# A nanobody against an Asp23/Gls24 family protein

A lone tyrosine is the only aromatic residue at this site on an Asp23/Gls24 family envelope stress response protein. The rest consists mainly of aliphatic side chains and arginines on a helix and neighbouring strands. All structures and binding outcomes here come from computation, not experiment.

Target: MRAVPAEGLAPAAHRGVLQIGGRVVEKIAARAAREATTEVAPDTVLRAPKAGATMHHDHATVNLDVDVPYPGPVVEIARTIRQRVRADVEYLTGMPVVRVDVTVARLTRGGHGKRRVQ

Starting nanobody: QVQLQESGGGLVQAGGSLRVSCAASGRTFSIAITAWFRQAPGKEREFLAAMTSEGDKIYGDSVRGRFTISRDYAKNSVDLQLDGLRPEDTAVYYCAAREKVSDILPPSEFDYWGQGTQVTVSS

The predicted pose of the binder on its target:
Amino acid sequence: MRAVPAEGLAPAAHRGVLQIGGRVVEKIAARAAREATTEVAPDTVLRAPKAGATMHHDHATVNLDVDVPYPGPVVEIARTIRQRVRADVEYLTGMPVVRVDVTVARLTRGGHGKRRVQ
Amino acid sequence: QVQLQESGGGLVQAGGSLRVSCAASGRTFSIAITAWFRQAPGKEREFLAAMTSEGDKIYGDSVRGRFTISRDYAKNSVDLQLDGLRPEDTAVYYCAAREKVSDILPPSEFDYWGQGTQVTVSS
């Protein structure tokens, strides 16, 4: 059996993912949102983002429920999450994402108070 | 200038629902964030929810899925649906708006305020 060298590259794997439904889009979106929130709030413990996707013939829409640290630049963080999720989903699946609705479901105070190190 | 007017308050039994509306007039195109706060007697004004001009929704911790913010484009209003009301939700509910985006949401950062609408929840 020969290996499948032409299909081992990341770009070839992305083509295969286009045949998978909304659950793949949801998992990619949730991971992208988590990575974005970790970058903007590395010292805060946040619950994992939740993602839903609505699949259409030639595009997708994504909805996100995220937690965001507060006080802080909540609106800028929401915008960053939206941009990251759209980019990652489009890159990994090839599916155009025409809309990402971000809901900040909880504003999380800076973690554990006195236990937070400088 | 922007003018805000709340409506929809009233008296309701515990477990009931109300919808409060914030109608905006004037130079409404300049609004970046519209928010709902409440203030019970003897307490500080508490953030409930906000909606950005881009459509993002932000909920405060105390509402925990009971309140829902939405925009009514026909009425040019930002509404707050209050479900599962309890006596401790009794307060004056205030609409506020601001022109600048991206900062912290304390009451001091809001440029325009309505006069408030009373919500009273009886046992």
């Amino acid at each position: 059996m020969r290996a499948v060298p032409a299909e081992g590259l990341a770009p070839a794997a992305h083509r295969g993912v286009l045949q998978i439904g909304g659950r793949v889009v949801e998992k990619i979106a949730a991971r992208a949102a988590r990575e974005a929130t970790t970058e903007v709030a590395p010292d805060t413990v946040l619950r994992a983002p939740k993602a839903g996707a609505t699949m259409h013939h030639d595009h997708a829409t994504v909805n996100l429920d995220v937690d965001v640290p507060y006080p802080g630049p909540v609106v800028e963080i929401a915008r960053t999450i939206r941009q990251r999720v759209r980019a990652d989903v489009e890159y990994l699946t090839g599916m155009p994402v025409v809309r990402v609705d971000v809901t900040v479901a909880r504003l999380t105070r800076g973690g554990h108070g006195k236990r937070r190190v400088q | 200038q922007v003018q805000l007017q709340e409506s929809g308050g009233g008296l309701v039994q515990a477990g009931g629902s109300l919808r409060v509306s914030c109608a905006a007039s004037g130079r409404t195109f300049s609004i970046a964030i519209t928010a709902w706060f409440r203030q019970a007697p003897g307490k500080e004004r508490e953030f409930l929810a906000a909606m950005t001009s881009e459509g993002d929704k932000i909920y405060g911790d105390s509402v925990r899925g009971r309140f829902t913010i939405s925009r009514d484009y026909a009425k040019n209003s930002v509404d707050l649906q209050l479900d599962g009301l309890r006596p401790e939700d009794t307060a004056v509910y205030y609409c506020a708006a601001r022109e600048k985006v991206s900062d912290i949401l304390p009451p001091s950062e809001f440029d325009y305020w309505g006069q408030g609408t009373q919500v009273t929840v009886s046992s």

Numbering is sequential along each chain, not by an antibody scheme. Each trial mutates the incumbent, the best binder so far.

## Trial 1: I104D

The binder's I104, in CDR3, only grazes target G72. Next to the incumbent, the I104D variant is predicted to bind about equally well. The aspartate brushes target Y70, P71 and G72, probably too lightly for its charge to matter. The mutation is dropped.

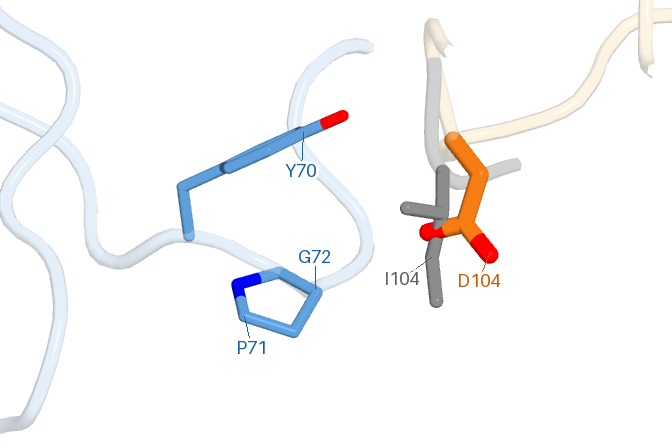
I104D beside target Y70, P71 and G72, with the old side chain gray, the new one orange and target residues blue. Dashes in these pictures mark polar contacts in a single prediction; a bond that most other predictions lack is treated as absent in the text.

## Trial 2: D56Y, I58V, V101I

In the binder's CDR2, D56 forms a salt bridge with target R82, and I58 rests against target V74, V104 and L107. In CDR3, V101 contacts target V75. Per the model, binding after these mutations moves sharply downward. No reliable pose emerges, and no single change can be blamed. The incumbent stays.

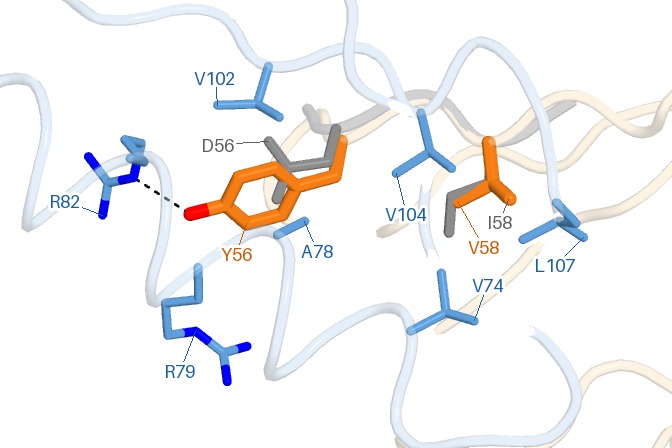
D56Y and I58V with target V74, R82, V102, V104 and L107.

## Trial 3: P106S

The binder's P106, in CDR3, lies just within reach of target Y70. For P106S, predicted binding is higher. The serine makes no lasting target contact, so contacts do not explain the gain, though removing proline may let the loop settle differently. P106S is carried forward.

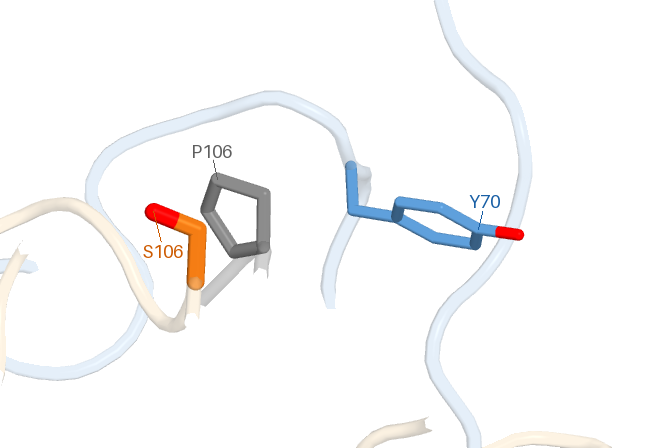
P106S near target Y70.

## Trial 4: D56F

The binder's D56 pairs its charge with target R82. All told, the D56F variant is predicted to bind much more strongly. The ring lies against target V75, A78, R79, R82 and V102, bridging helix and strand. Arginine has a hydrocarbon stem, and covering this largely nonpolar surface seems worth more than the salt bridge. D56F joins the incumbent.

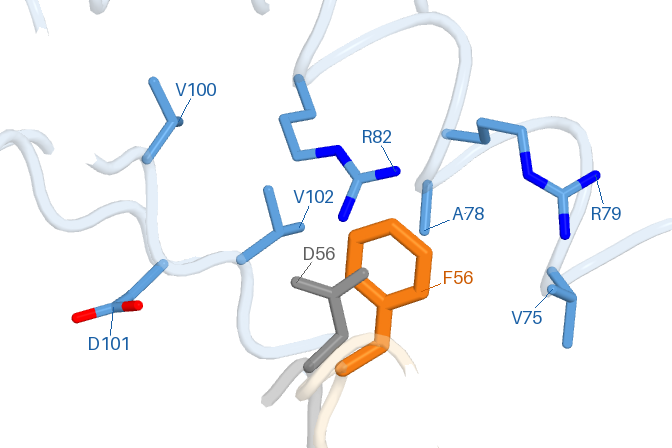
D56F with target V75, A78, R79, R82 and V102.

## Trial 5: F56Y, I58A, S106V

The binder's F56 spans the target's helix and V102, I58 covers target V74, V104 and L107, and S106 skims target Y70 in the incumbent's model. Predicted affinity after these mutations stands far below that of the incumbent, and the variant has no dependable pose. Burying a hydroxyl at 56 or leaving a cavity at 58 could each be costly, but the effects cannot be separated. Nothing is kept.

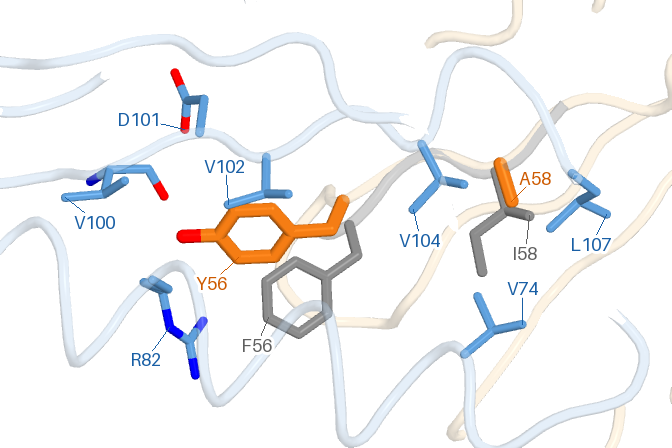
F56Y and I58A laid onto the earlier design's pose, with target V74, R82, V102, V104 and L107.

## Trial 6: T52S, I58H, V101A

The binder's T52 lightly touches target V75, V101 sits against that same valine, and I58 occupies the target's V74/V104/L107 patch. If you make these three mutations, modelled binding goes down steeply. The model cannot place the variant with confidence. Polar histidine on an oily patch is one possible cause, and reduced cover for V75 another. The incumbent stays.

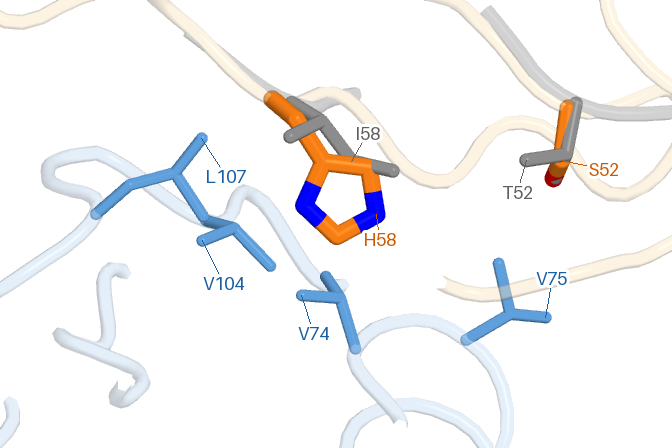
I58H and T52S laid onto the earlier design's pose, with target V74, V75, V104 and L107.

## Trial 7: R98M

The binder's R98, in CDR3, has no persistent target contact. Next to the incumbent, the R98M variant is predicted to bind about as well. Methionine also stays clear of the target, which may explain the indifference, although binder D103 loses a hydrogen bond to the backbone of target V74. The mutation is not adopted here.

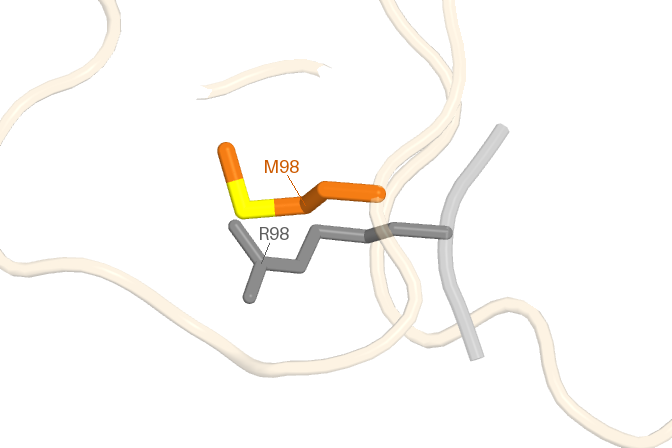
R98M, with no target residue close enough to draw.

## Trial 8: I58M

The binder's I58 nestles among target V74, V104 and L107. Per the model, binding after I58M moves far downward. Methionine still reaches V74 and V104 but loses L107. Being hydrophobic is apparently not enough, and a compact, branched shape may fit better than a flexible chain. I58 stays.

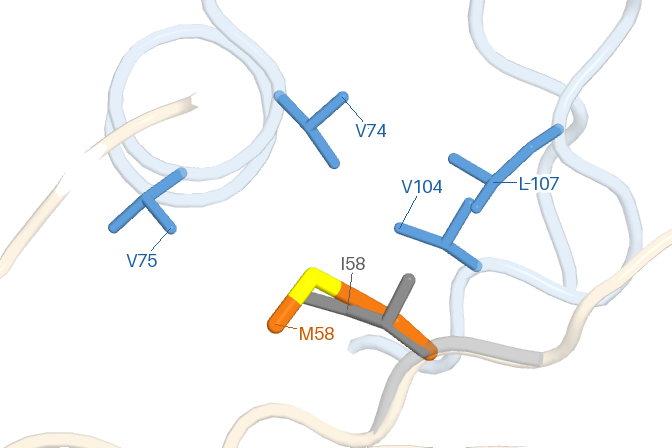
I58M with target V74, V75, V104 and L107.

## Trial 9: F56I, R98M, F110Y

The binder's F56 contacts target V75, A78, R79, R82 and V102, while R98 and F110 in CDR3 make no steady target contact. For this combination, predicted binding is higher.

I56 keeps target A78, R79 and V102, and M98 and Y110 remain off the interface. Binder T52 now presses on target V75, and binder D103 shifts from target G72 and P73 to lie against and hydrogen-bond with Y70. Binder Y59 loses target A105. A slight reseating may be responsible, but no mutation can take the credit alone. All three are carried forward.

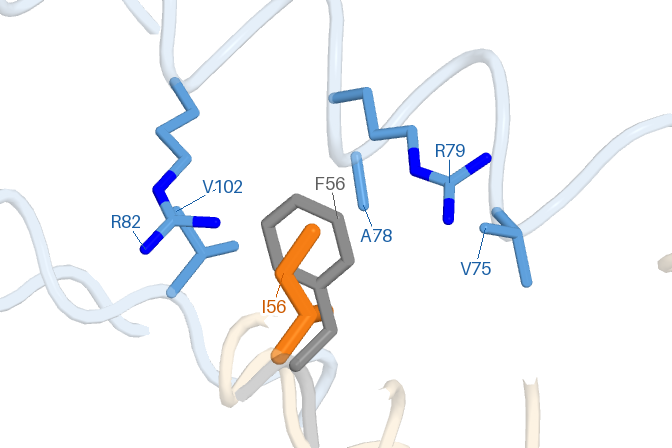
F56I with target V75, A78, R79, R82 and V102.

## Trial 10: I56P

The binder's I56 fits against target A78, R79 and V102. All told, the I56P variant is expected to bind much more weakly. Proline reaches only target R82. It probably leaves the nonpolar surface uncovered and may distort the adjoining binder strand, which pairs with the target's backbone. I56 stays.

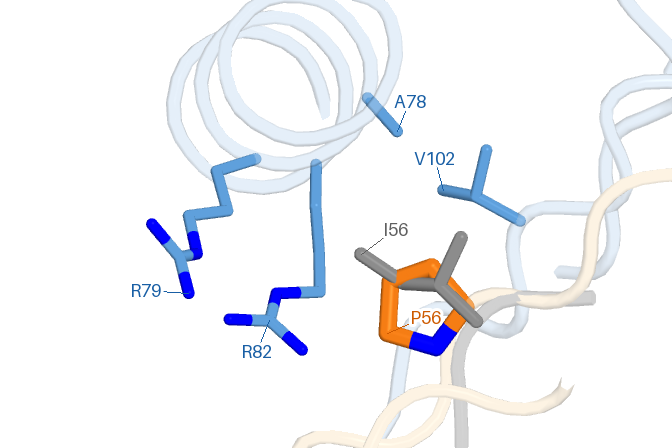
I56P with target A78, R79, R82 and V102.

## Trial 11: L105M

The binder's L105, in CDR3, leans on target Y70 and L107. Computed affinity after L105M stands about level with that of the incumbent. Methionine keeps both contacts, suggesting that this spot accepts more than one nonpolar shape. The incumbent is unchanged.

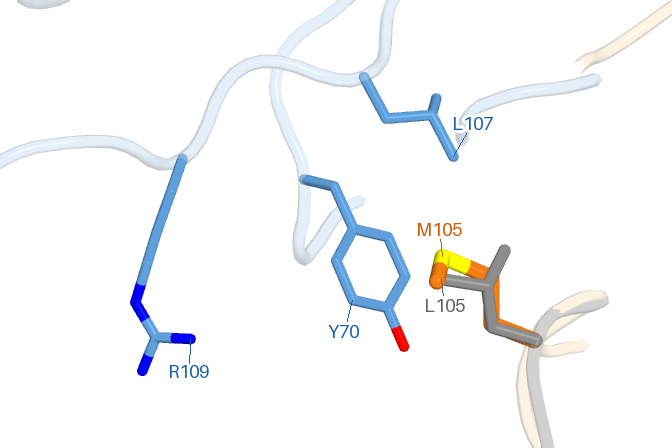
L105M with target Y70, L107 and R109.

## Trial 12: E54D, G55F, I58V

The binder's E54 forms a salt bridge with target R79 and has a backbone hydrogen bond and packing contact with R82. Binder G55 grazes target V102, and I58 covers target V74, V104 and L107. If you make these mutations, predicted binding essentially stays put.

D54 forms salt bridges with both arginines, F55 still only grazes V102, and V58 keeps all three partners. Binder I56 trades target V102 for R82. Retaining an acid at 54 and a branched side chain at 58 plausibly preserves the fit. None is adopted.

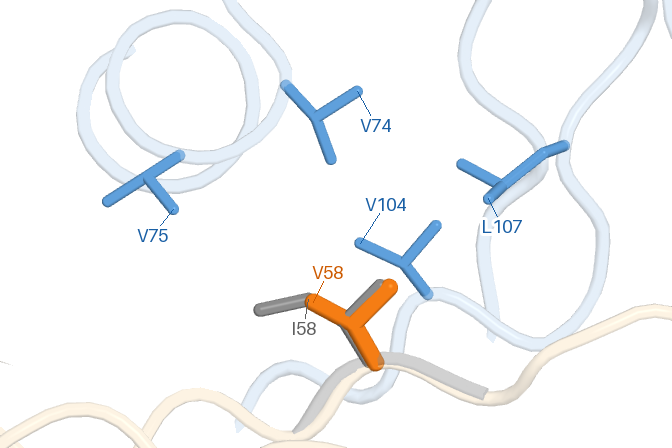
I58V with target V74, V75, V104 and L107.

## Trial 13: I58Q

The binder's I58 shields target V74, V104 and L107. Next to the incumbent, the I58Q variant is predicted to bind far worse, and no credible pose is found. Glutamine is unbranched near the backbone, and its amide would likely lack hydrogen-bond partners among these side chains. I58 is retained.

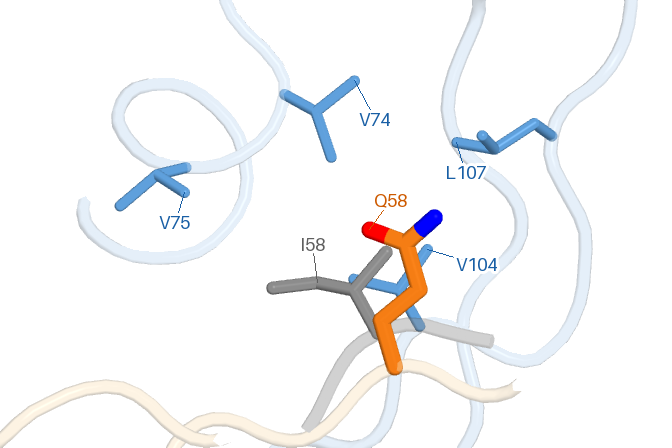
I58Q with target V74, V75, V104 and L107.

## Trial 14: I56D

The binder's I56 contacts target A78, R79 and V102. Per the model, binding after I56D, which restores the starting residue, moves downward. Aspartate regains the salt bridge with target R82 and hydrogen-bonds to the backbone of target V102. These bonds apparently do not repay the lost nonpolar packing, in line with trial 4. The incumbent stays.

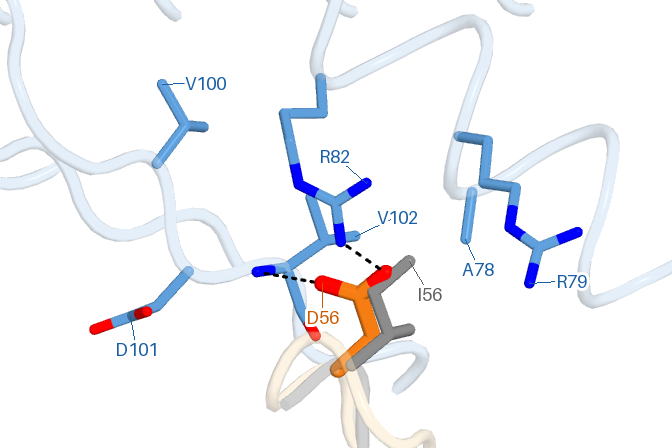
I56D with target A78, R79, R82 and V102.

## Trial 15: I58L, V101T, L105F

The binder's I58 meets target V74, V104 and L107, V101 meets target V75, and L105 meets target Y70 and L107. For this combination, predicted binding is lower.

L58 swaps target L107 for V75, T101 adds a hydrogen bond to target R79, and F105 adds target V74. Binder I33, I56 and I104 gain contacts, but T52 loses target V75 and D103 loses target Y70. Position 58 slipping off L107 echoes trial 8, though the cause is not isolated. The variant is dropped.

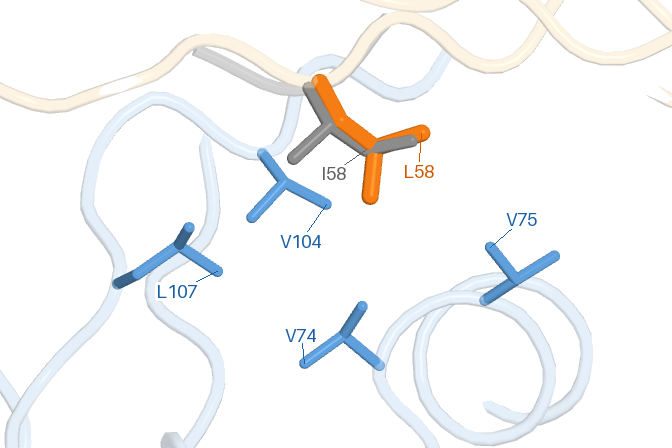
I58L with target V74, V75, V104 and L107.

## Trial 16: I33M, T52S, I58V

The binder's I33, in CDR1, skims target V75, T52 rests on it, and I58 covers target V74, V104 and L107. All told, this variant is predicted to bind much as the incumbent does. M33 settles against V75 as S52 lets go, so one may compensate for the other. V58 again keeps all three partners, while binder I56 loses target V102. The incumbent stays.

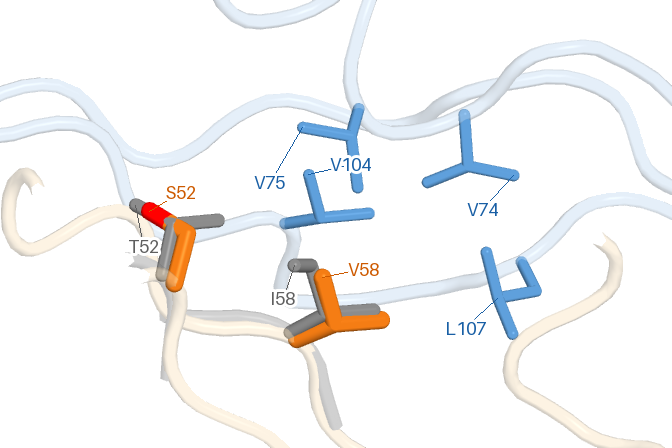
I58V and T52S with target V74, V75, V104 and L107.

## The final design

The best design comes from trial 9 and carries D56I, R98M, P106S and F110Y relative to the start. It is predicted to bind far better than the starting nanobody, with a confidently modelled interface.

Final sequence: QVQLQESGGGLVQAGGSLRVSCAASGRTFSIAITAWFRQAPGKEREFLAAMTSEGIKIYGDSVRGRFTISRDYAKNSVDLQLDGLRPEDTAVYYCAAMEKVSDILSPSEYDYWGQGTQVTVSS

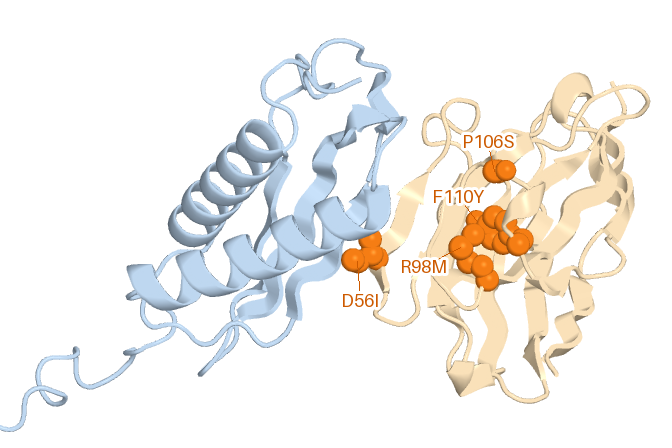
The final complex, with the target pale blue, the binder pale orange and side chains that differ from the start as orange spheres.

## What this target wants

The predictions favor an interface built around CDR2. Binder K57 and Y59 pair backbone to backbone with the target strand at V102 and V104, with nonpolar side chains anchoring the binder alongside. Position 58 does best with a β-branched residue that reaches target V74, V104 and L107: isoleucine, or valine in the combinations that tolerate it. Position 56 favors isoleucine or phenylalanine against target A78, R79 and V102.

Around this core, the modelled interface has an acid at binder 54 facing target R79 and R82, and nonpolar cover for target V75 from binder 52 and 101. Binder D103 and a leucine or methionine at 105 engage target Y70. Binder D61 pairs with target R109, though it is never varied. Serine is favored over proline at binder 106, for reasons the contacts leave open.

The predictions argue against methionine or glutamine at binder 58, and against proline or aspartate at 56, even though aspartate offers a salt bridge. Alanine, histidine and leucine at 58 and tyrosine at 56 are suspect, but appear only alongside other mutations.